User: The target is an S8 family serine peptidase from Vibrio, possibly just one domain: MSSAVVQAAVPESLAIPQAYLDSHPHPVHTVPPPAYAVDRILVKFRPGAAASDVGELMRESRAKALKVISGIDVHVLQVPVGTVEAQLARFNQNPNVLYAEPDI
The starting antibody Fv is: VH: QVQLVQSGAEVKETGESLNISCKVSGNTSTDYFISWVRQMPGNGLEWMGRIYLGDGDTNYRPSFQGHVTISADKSTSTAYLQWRSLKASDTAMYYCARAPPYNFLFPESPKDKTIWGQGTMVTVSS VL: EIVMTQSPLTLPVTPGAPASISCRSSQSLVVFDGISVLDWYLQKPGQSPQLLIYLASNRASGVPDRFSGSGSGTDFTLKISRVEAEDVGVYYCMQSFKGHDFGQGTRLEIK

Backbone model:
């Protein structure tokens, strides 16, 4: 059997047909940068949250603590790039979390 | 400086009620827990329960649930440990301790400010 | 409820000698990244307990540097490099990972 090399295919489509581009003024394709950091969230835990429950949430989310904002006890957590919205949903559903927000 | 001042020693009979107190003096922020710890004569320390001064949320060791009541008066920064009906086995030293919420993510945080009261001896005779 | 087991329960020490106290938990106290929610307290004779070590290895304010804590997970050690007369008392470990449980205590005595 001959060796077969599976090449990673470049996606064929930019998903914008040439006819569309020709019929619209050269759109400035400026996707604004996200208004928030792409790898961080801000989290305030309930004061009585058990360490075991916080640890489970951190492990499940693959989160890492970067710092605490003094005075308000808000944790800055690093999360995998591209997961901010999913992690905000996960943290805000957790009963040990008072709120989770993007880092603006 | 911050101190925890507990109410004085008590000598009681079985079946009587009791309310002992723990007053925080000095910096009286409510972003703290007050825990109650029992030490029976000749024995070690036993955590009983705690209250968050900010909102009054309480947690009990299951063996104490229903046997004691922990409460607080935020306006006076005072926590209470209450019995409706004392038993002889309630004879013990009772401590309160104040601690901030733990910051488990940054251990170098100033969370090392756990402070203990002087203790309240409770003696219950039959 | 996490069972906390200390050894020895009584520790006679010659002044100036080192001392070591063991604490074991029935389950891991690790939150993440090796941080374990284990504290050490000292109760000197006739006094209230005082915090010595928090989160396994961090000395509380005002605690002399002859005290050190180590360990992670389920096995923890408190060490005193040179015991002084003022170190006499009962040493307790306490977990705050899930609920709160003290060890049974280790009474340090000068022999």
């Amino acid at each position: 059997m001959s060796s077969a090399v599976v090449q990673a295919a470049v996606p064929e489509s930019l998903a914008i047909p040439q006819a569309y581009l020709d019929s619209h003024p050269h759109p400035v394709h400026t996707v604004p940068p996200p208004a928030y950091a792409v790898d961080r969230i801000l989290v305030k835990f309930r004061p009585g949250a058990a360490a075991s429950d916080v640890g489970e949430l951190m492990r499940e989310s693959r989160a890492k603590a970067l710092k605490v904002i003094s005075g308000i006890d808000v944790h800055v957590l690093q999360v995998p790039v591209g997961t901010v919205e999913a992690q905000l949903a996960r943290f805000n559903q957790n009963p040990n979390v008072l709120y989770a927000e993007p880092d603006i | 400086q911050v101190q925890l001042v507990q109410s004085g020693a008590e000598v009681k009979e079985t079946g009587e009620s009791l309310n002992i107190s723990c007053k925080v003096s000095g910096n009286t922020s409510t972003d703290y827990f007050i825990s109650w710890v029992r030490q029976m004569p000749g024995n070690g320390l036993e955590w009983m329960g705690r209250i968050y001064l900010g909102d009054g949320d309480t947690n009990y060791r299951p063996s104490f649930q229903g046997h004691v009541t922990i409460s607080a008066d935020k306006s006076t920064s005072t926590a209470y440990l209450q019995w409706r009906s004392l038993k002889a086995s309630d004879t013990a030293m009772y401590y309160c301790a104040r601690a901030p919420p733990y910051n488990f993510l940054f251990p170098e945080s100033p969370k090392d400010k756990t402070i203990w009261g002087q203790g309240t001896m409770v003696t219950v005779s039959s | 409820e996490i069972v906390m087991t200390q050894s020895p329960l009584t520790l006679p020490v010659t002044p100036g000698a080192p001392a070591s106290i063991s604490c074991r938990s029935s389950q891991s106290l690790v939150v993440f990244d090796g941080i374990s929610v284990l504290d050490w307290y000292l109760q000197k004779p006739g006094q209230s307990p005082q915090l010595l070590i928090y989160l396994a290895s961090n000395r509380a304010s005002g605690v002399p540097d002859r005290f050190s804590g180590s360990g992670s997970g389920t096995d923890f050690t408190l060490k005193i490099s040179r015991v002084e007369a003022e170190d006499v008392g009962v040493y307790y470990c306490m977990q705050s990972f899930k609920g709160h449980d003290f060890g049974q205590g280790t009474r340090l005595e000068i022999k």
How does it sit?

Reply: Every structure and binding effect here comes from computation, not measurement. Binder residues carry H: or L: for heavy or light chain, numbered sequentially along each; target residues have no prefix.

H:F33, H:Y52 and H:P101 gather around the target's P47 loop. L:V31, L:F32 and L:F97 meet the helix spanning A51 to R59, while H:L105 and H:F106 lie against neighboring strands. Salt bridges join H:D57 to R46 and H:K111 to D73.

User: What does H:F33P/H:R50E/H:L105N do?

Reply: H:F33 packs against P47 and G48, H:R50 hydrogen-bonds to the G48 backbone, and H:L105 touches A65 and H75. The variant is predicted to impair binding severely. No reliable pose emerges, so blame cannot be divided. The starting design remains the template, the best so far, on which new variants are built.

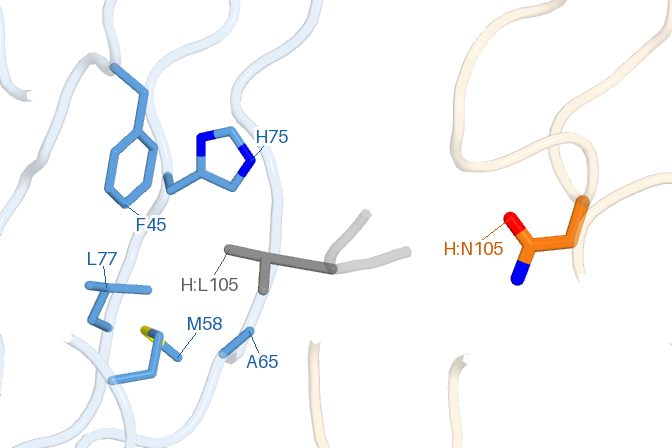
H:L105N overlaid on the template's pose near A65 and H75, with the old side chain gray, the new orange and target residues blue. Dashes in these pictures mark polar contacts in a single prediction; some don't hold up in repeat predictions, and the text doesn't count them.

User: And H:P101Y/H:F106I/L:F97H?

Reply: H:P101 rests on P47, H:F106 covers A65 through V68, and L:F97 meets A51 and S52 through packing and backbone hydrogen bonds. These swaps are predicted to be very harmful. The binder's placement becomes uncertain, leaving the cause open.

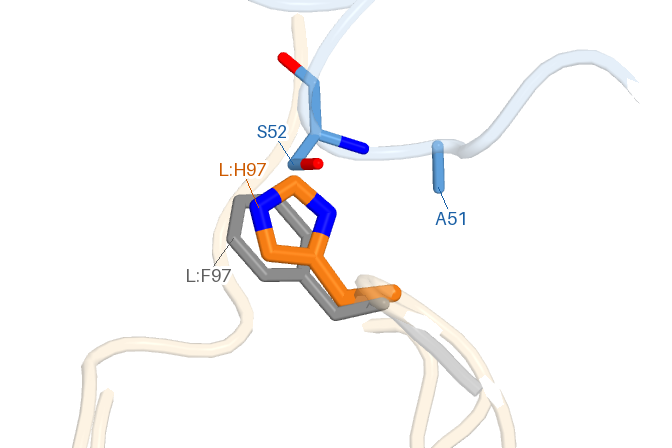
L:F97H overlaid on the template's pose beside A51 and S52.

User: What about H:P101F alone?

Reply: Replacing the proline against P47 is predicted to destabilize the complex greatly. Again there is no dependable pose. A large aromatic ring probably does not fit here, which could also explain the tyrosine variant.

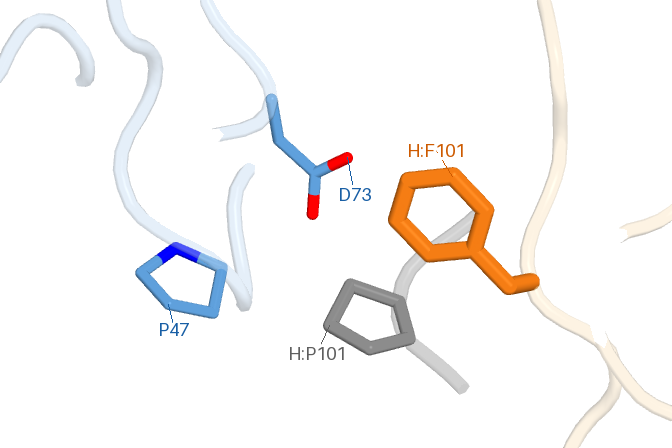
H:P101F overlaid on the template's pose near P47 and D73.

User: How does H:N103S/H:S109Y/L:F97Y fare?

Reply: H:N103 grazes V68 and H75, H:S109 has no lasting contact, and L:F97 holds A51 and S52. This combination is predicted to improve binding and becomes the template.

L:Y97 keeps the old contacts, while H:S103 and H:Y109 make no steady ones. The H:K111 salt bridge disappears, but H:Y102 now packs on F45 and hydrogen-bonds to its backbone. The benefit may therefore be indirect, through a resettled CDR-H3 loop.

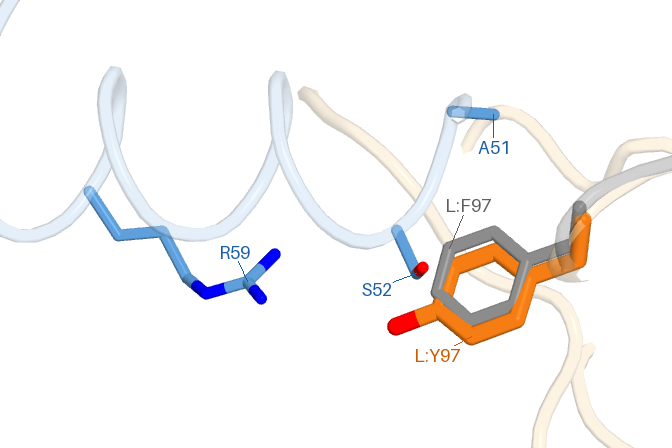
L:F97Y with A51, S52 and R59.

User: What happens with H:F33G/L:Y97V/L:K98R?

Reply: H:F33 covers P47 and G48, L:Y97 holds A51 and S52, and L:K98 brushes S52. The swaps are predicted to impair binding sharply.

L:V97 keeps the backbone bonds, and L:R98 gains a hydrogen bond to S52 and a salt bridge with D53. However, H:G33 loses contact, the pose shifts, and H:P101 and H:Y102 let go of P47 and F45, respectively. The new polar contacts apparently cannot replace that packing.

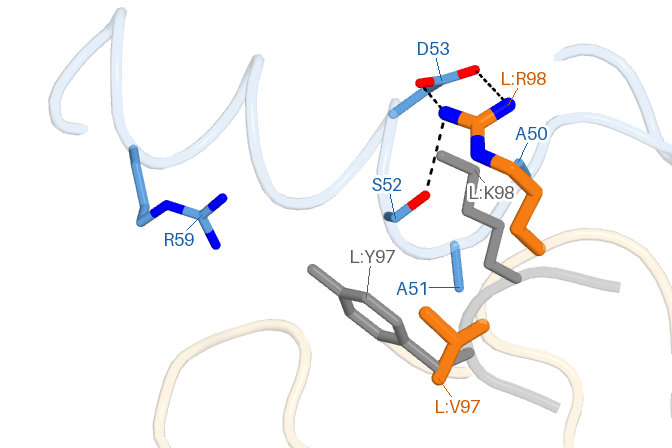
L:Y97V/L:K98R with A51, S52 and D53.

User: And H:F33H/H:G56S/H:F104L?

Reply: H:F33 lies on P47 and G48, H:G56 has no stable contact, and H:F104 packs against A51 and V54. Together they are predicted to be very harmful.

H:H33 only skims P47, H:S56 adds no contact, H:L104 keeps just A51, and H:Y102 loses its bond to F45. Thinner hydrophobic coverage is a plausible cause.

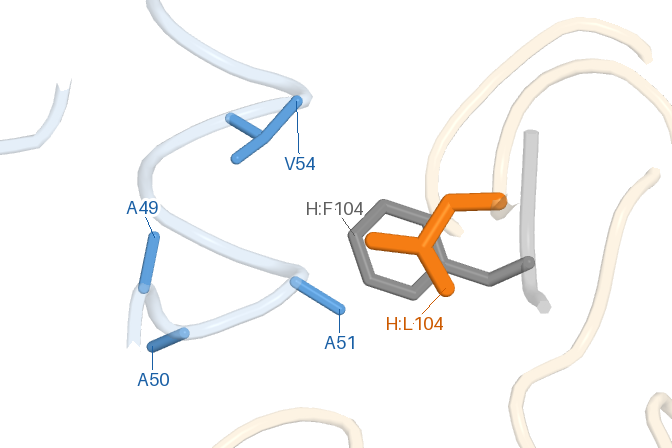
H:F104L with A51 and V54.

User: What of H:F33D/H:Y102W/H:F106Y?

Reply: Besides H:F33 on the P47 loop, this changes H:Y102, which touches F45 through P47, and H:F106, which spans A65 through V68 and H75. The variant is predicted to destabilize the complex badly. It has no trustworthy pose; placing a charge against nonpolar P47 is one possible reason.

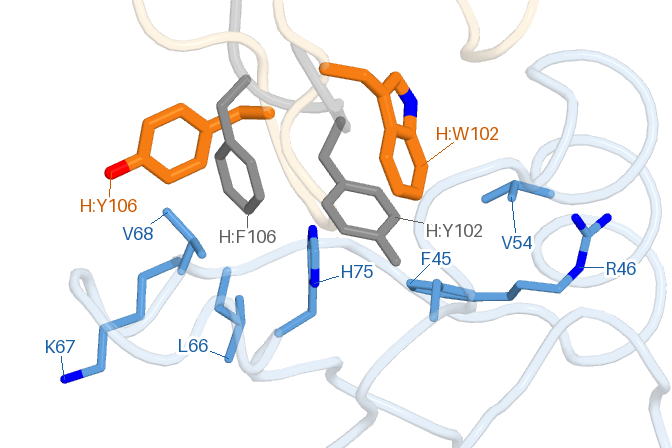
H:F106Y/H:Y102W overlaid on the template's pose near F45, R46 and V68.

User: How about H:F33V/H:Y52Q/H:Y102E?

Reply: All three original rings touch P47, and H:Y102 also bonds to F45. Replacing them is predicted to impair binding heavily. No clear pose forms, perhaps because the proline loses its aromatic surroundings.

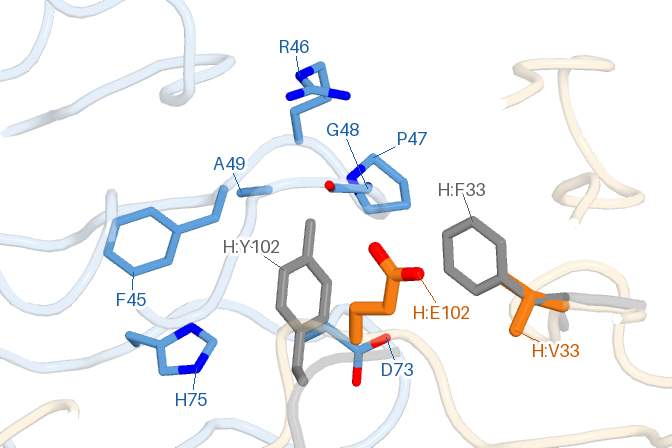
H:Y102E/H:F33V overlaid on the template's pose near F45, P47 and G48.

User: And H:D31N/H:F33L/H:P101Q?

Reply: H:D31 sits near the like-charged D73, while H:F33 and H:P101 pack on P47. This variant is predicted to be harmful, though less so than the earlier losses.

H:N31 removes the charge and H:L33 keeps P47 and G48, but H:Q101 barely reaches the loop. H:Y102 loses its F45 bond, and L:Y97 releases A51. These losses seem to outweigh any relief from repulsion.

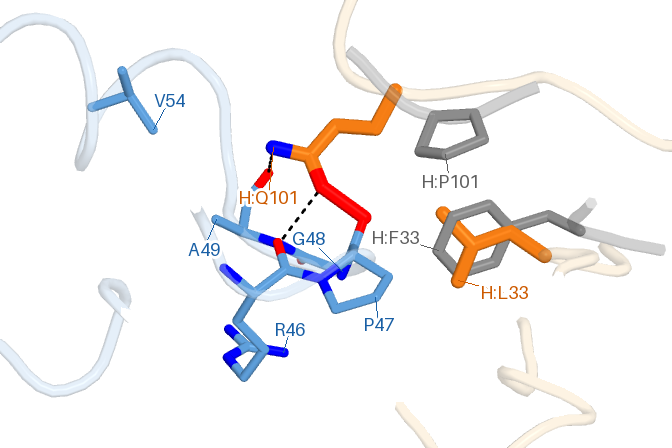
H:P101Q/H:F33L with P47, G48 and A49.

User: What does L:V31G do?

Reply: L:V31 packs against A51. Removing its side chain is predicted to be highly harmful, and no convincing pose remains. The valine probably seats the light chain on the helix, though glycine may also loosen CDR-L1.

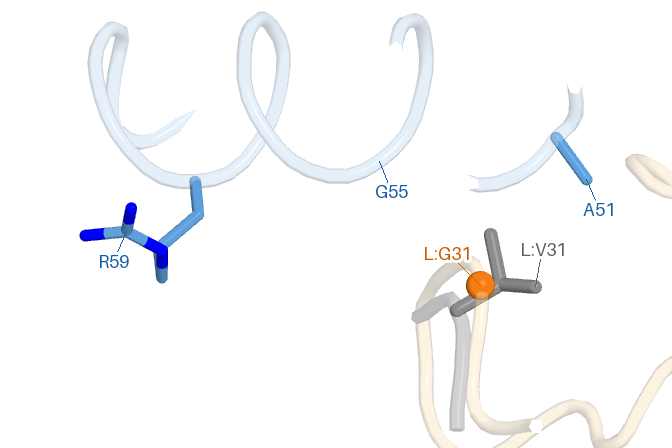
L:V31G with A51, G55 and R59.

User: And H:D31Y/H:F104L/L:Y97S?

Reply: H:D31 neighbors D73, H:F104 touches A51 and V54, and L:Y97 holds A51 and S52. The set is predicted to destabilize the complex severely. The pose is unresolved, but losing both rings around A51 may contribute.

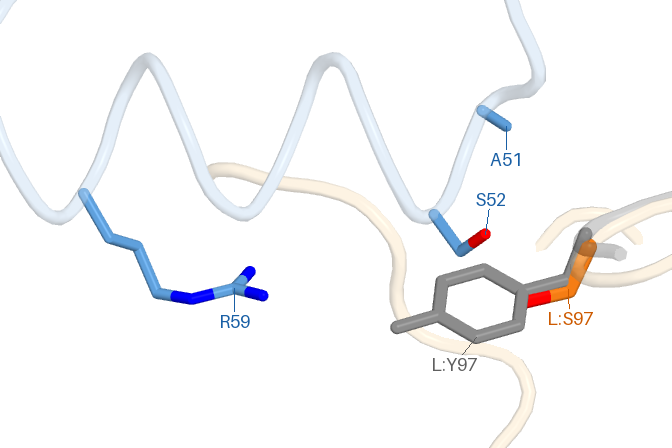
L:Y97S overlaid on the template's pose near A51 and S52.

User: What about H:Y102L?

Reply: H:Y102 packs on F45, R46 and P47 and hydrogen-bonds to the F45 backbone. Leucine is predicted to be helpful, making this the template.

H:L102 still touches F45 and P47, and H:L105 now reaches F45 too. The hydrogen bond is evidently dispensable; a smaller hydrophobic side chain may let the loop fit more closely.

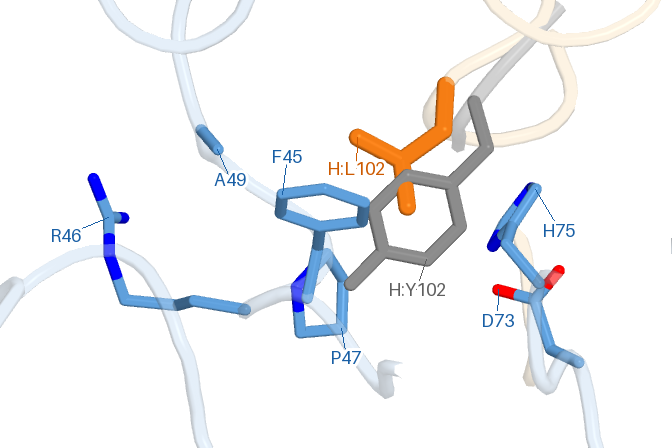
H:Y102L with F45, R46 and P47.

User: How does H:D57R/H:P101T/H:F106P do?

Reply: H:D57 forms a salt bridge with R46, H:P101 touches P47, and H:F106 now rests on K67 and V68. The variant is predicted to stabilize the complex and takes over as template.

The pose shifts. H:R57 packs on R46 despite their like charges and hydrogen-bonds to the P47 backbone. H:T101 keeps P47 and adds a backbone bond with G48, using an amide hydrogen that proline lacks. H:P106 has no steady contact.

H:L102 trades P47 for A49, H:L105 leaves F45, and H:F104 gains F45 and H75. The new bonds and packing plausibly outweigh the lost salt bridge, but no single swap can be credited.

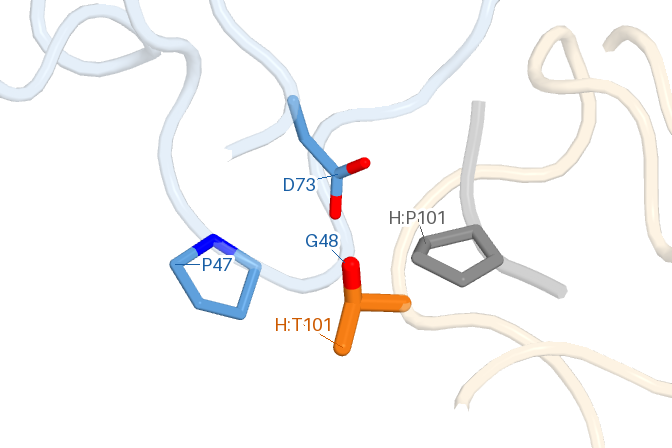
H:P101T with P47, G48 and D73.

User: And H:Y52R/L:F32L/L:Y97W?

Reply: H:Y52 touches P47, L:F32 spans V54, M58, A65 and H75, and L:Y97 holds A51 and S52. These swaps are predicted to impair binding drastically. With no credible pose, the contacts cannot say which is responsible.

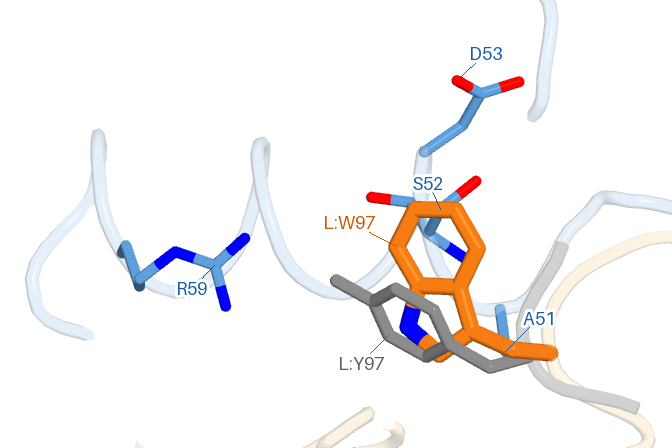
L:Y97W overlaid on the template's pose near A51 and S52.

User: What does H:F104L do by itself?

Reply: H:F104 now bridges F45, A51, V54 and H75. Leucine is predicted to be very harmful.

It keeps only V54. H:L102 loses A49, and L:V31 and L:F32 lose V54, although L:V31 gains a backbone hydrogen bond to R59. The broad ring appears to support its neighbors' packing, consistent with both earlier variants carrying this swap.

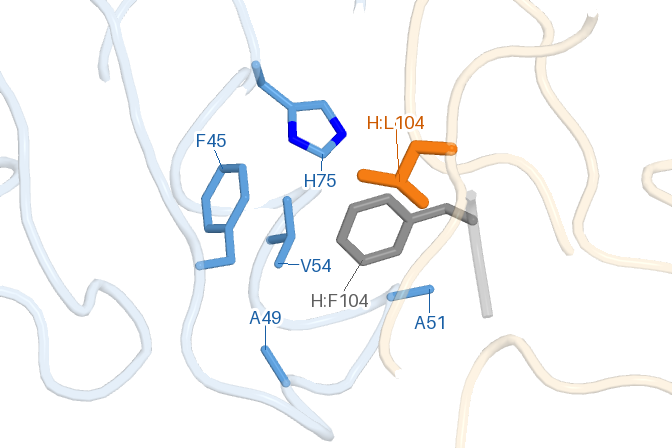
H:F104L with F45, A51, V54 and H75.

User: And H:L102Y/H:Y109E/L:S36N?

Reply: H:L102 packs on F45 and A49, H:Y109 now touches S70, and L:S36 has no lasting contact. The combination is predicted to destabilize the complex strongly.

Neither H:Y102 nor L:N36 holds a contact, and H:E109 only grazes S70. H:S103 gains V68 and H:L105 gains A65 and K67, but H:T101 loses P47 and G48, and H:F104 loses H75. CDR-H3 seems to slide toward the strands at the expense of its hold on the P47 loop.

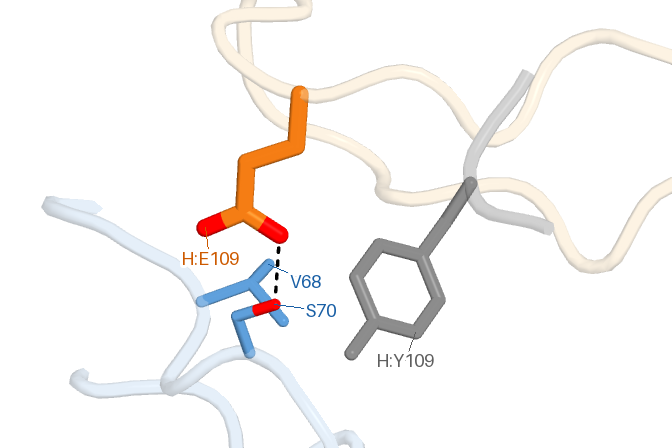
H:Y109E near V68 and S70, with the template overlaid on the variant's pose.

User: Which design comes out best?

Reply: The template carrying H:D57R/H:P101T/H:Y102L/H:N103S/H:F106P/H:S109Y/L:F97Y is predicted to improve binding greatly over the start, with a confidently modelled interface.
Its sequence is: VH: QVQLVQSGAEVKETGESLNISCKVSGNTSTDYFISWVRQMPGNGLEWMGRIYLGDGRTNYRPSFQGHVTISADKSTSTAYLQWRSLKASDTAMYYCARAPTLSFLPPEYPKDKTIWGQGTMVTVSS VL: EIVMTQSPLTLPVTPGAPASISCRSSQSLVVFDGISVLDWYLQKPGQSPQLLIYLASNRASGVPDRFSGSGSGTDFTLKISRVEAEDVGVYYCMQSYKGHDFGQGTRLEIK

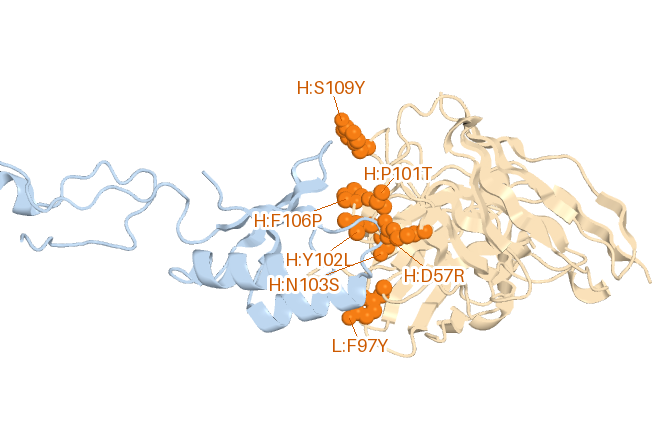
The whole final complex, with the target pale blue, the binder pale orange and changed side chains as orange spheres.

User: So what does this target want from a binder?

Reply: The predictions favor hydrophobic coverage of the patch around F45, A51 and V54, supported by hydrogen bonds to the target's backbone. Single swaps give the clearest evidence: phenylalanine at H:104, valine at L:31, leucine over tyrosine at H:102, and no bulky ring at H:101.

Combined swaps suggest keeping aromatic H:F33 and H:Y52 on P47, L:F32 between helix and strands, and tyrosine or phenylalanine at L:97, whose backbone pairs with A51 and S52. H:T101, H:R50 and H:R57 supply bonds to the backbone of the P47 loop, and H:L105 adds nonpolar contact with H75.

Avoid shrinking the core side chains, crowding H:101, or trading packing for charge pairs. The best predicted design does without both starting salt bridges and tolerates like charges near R46 and D73.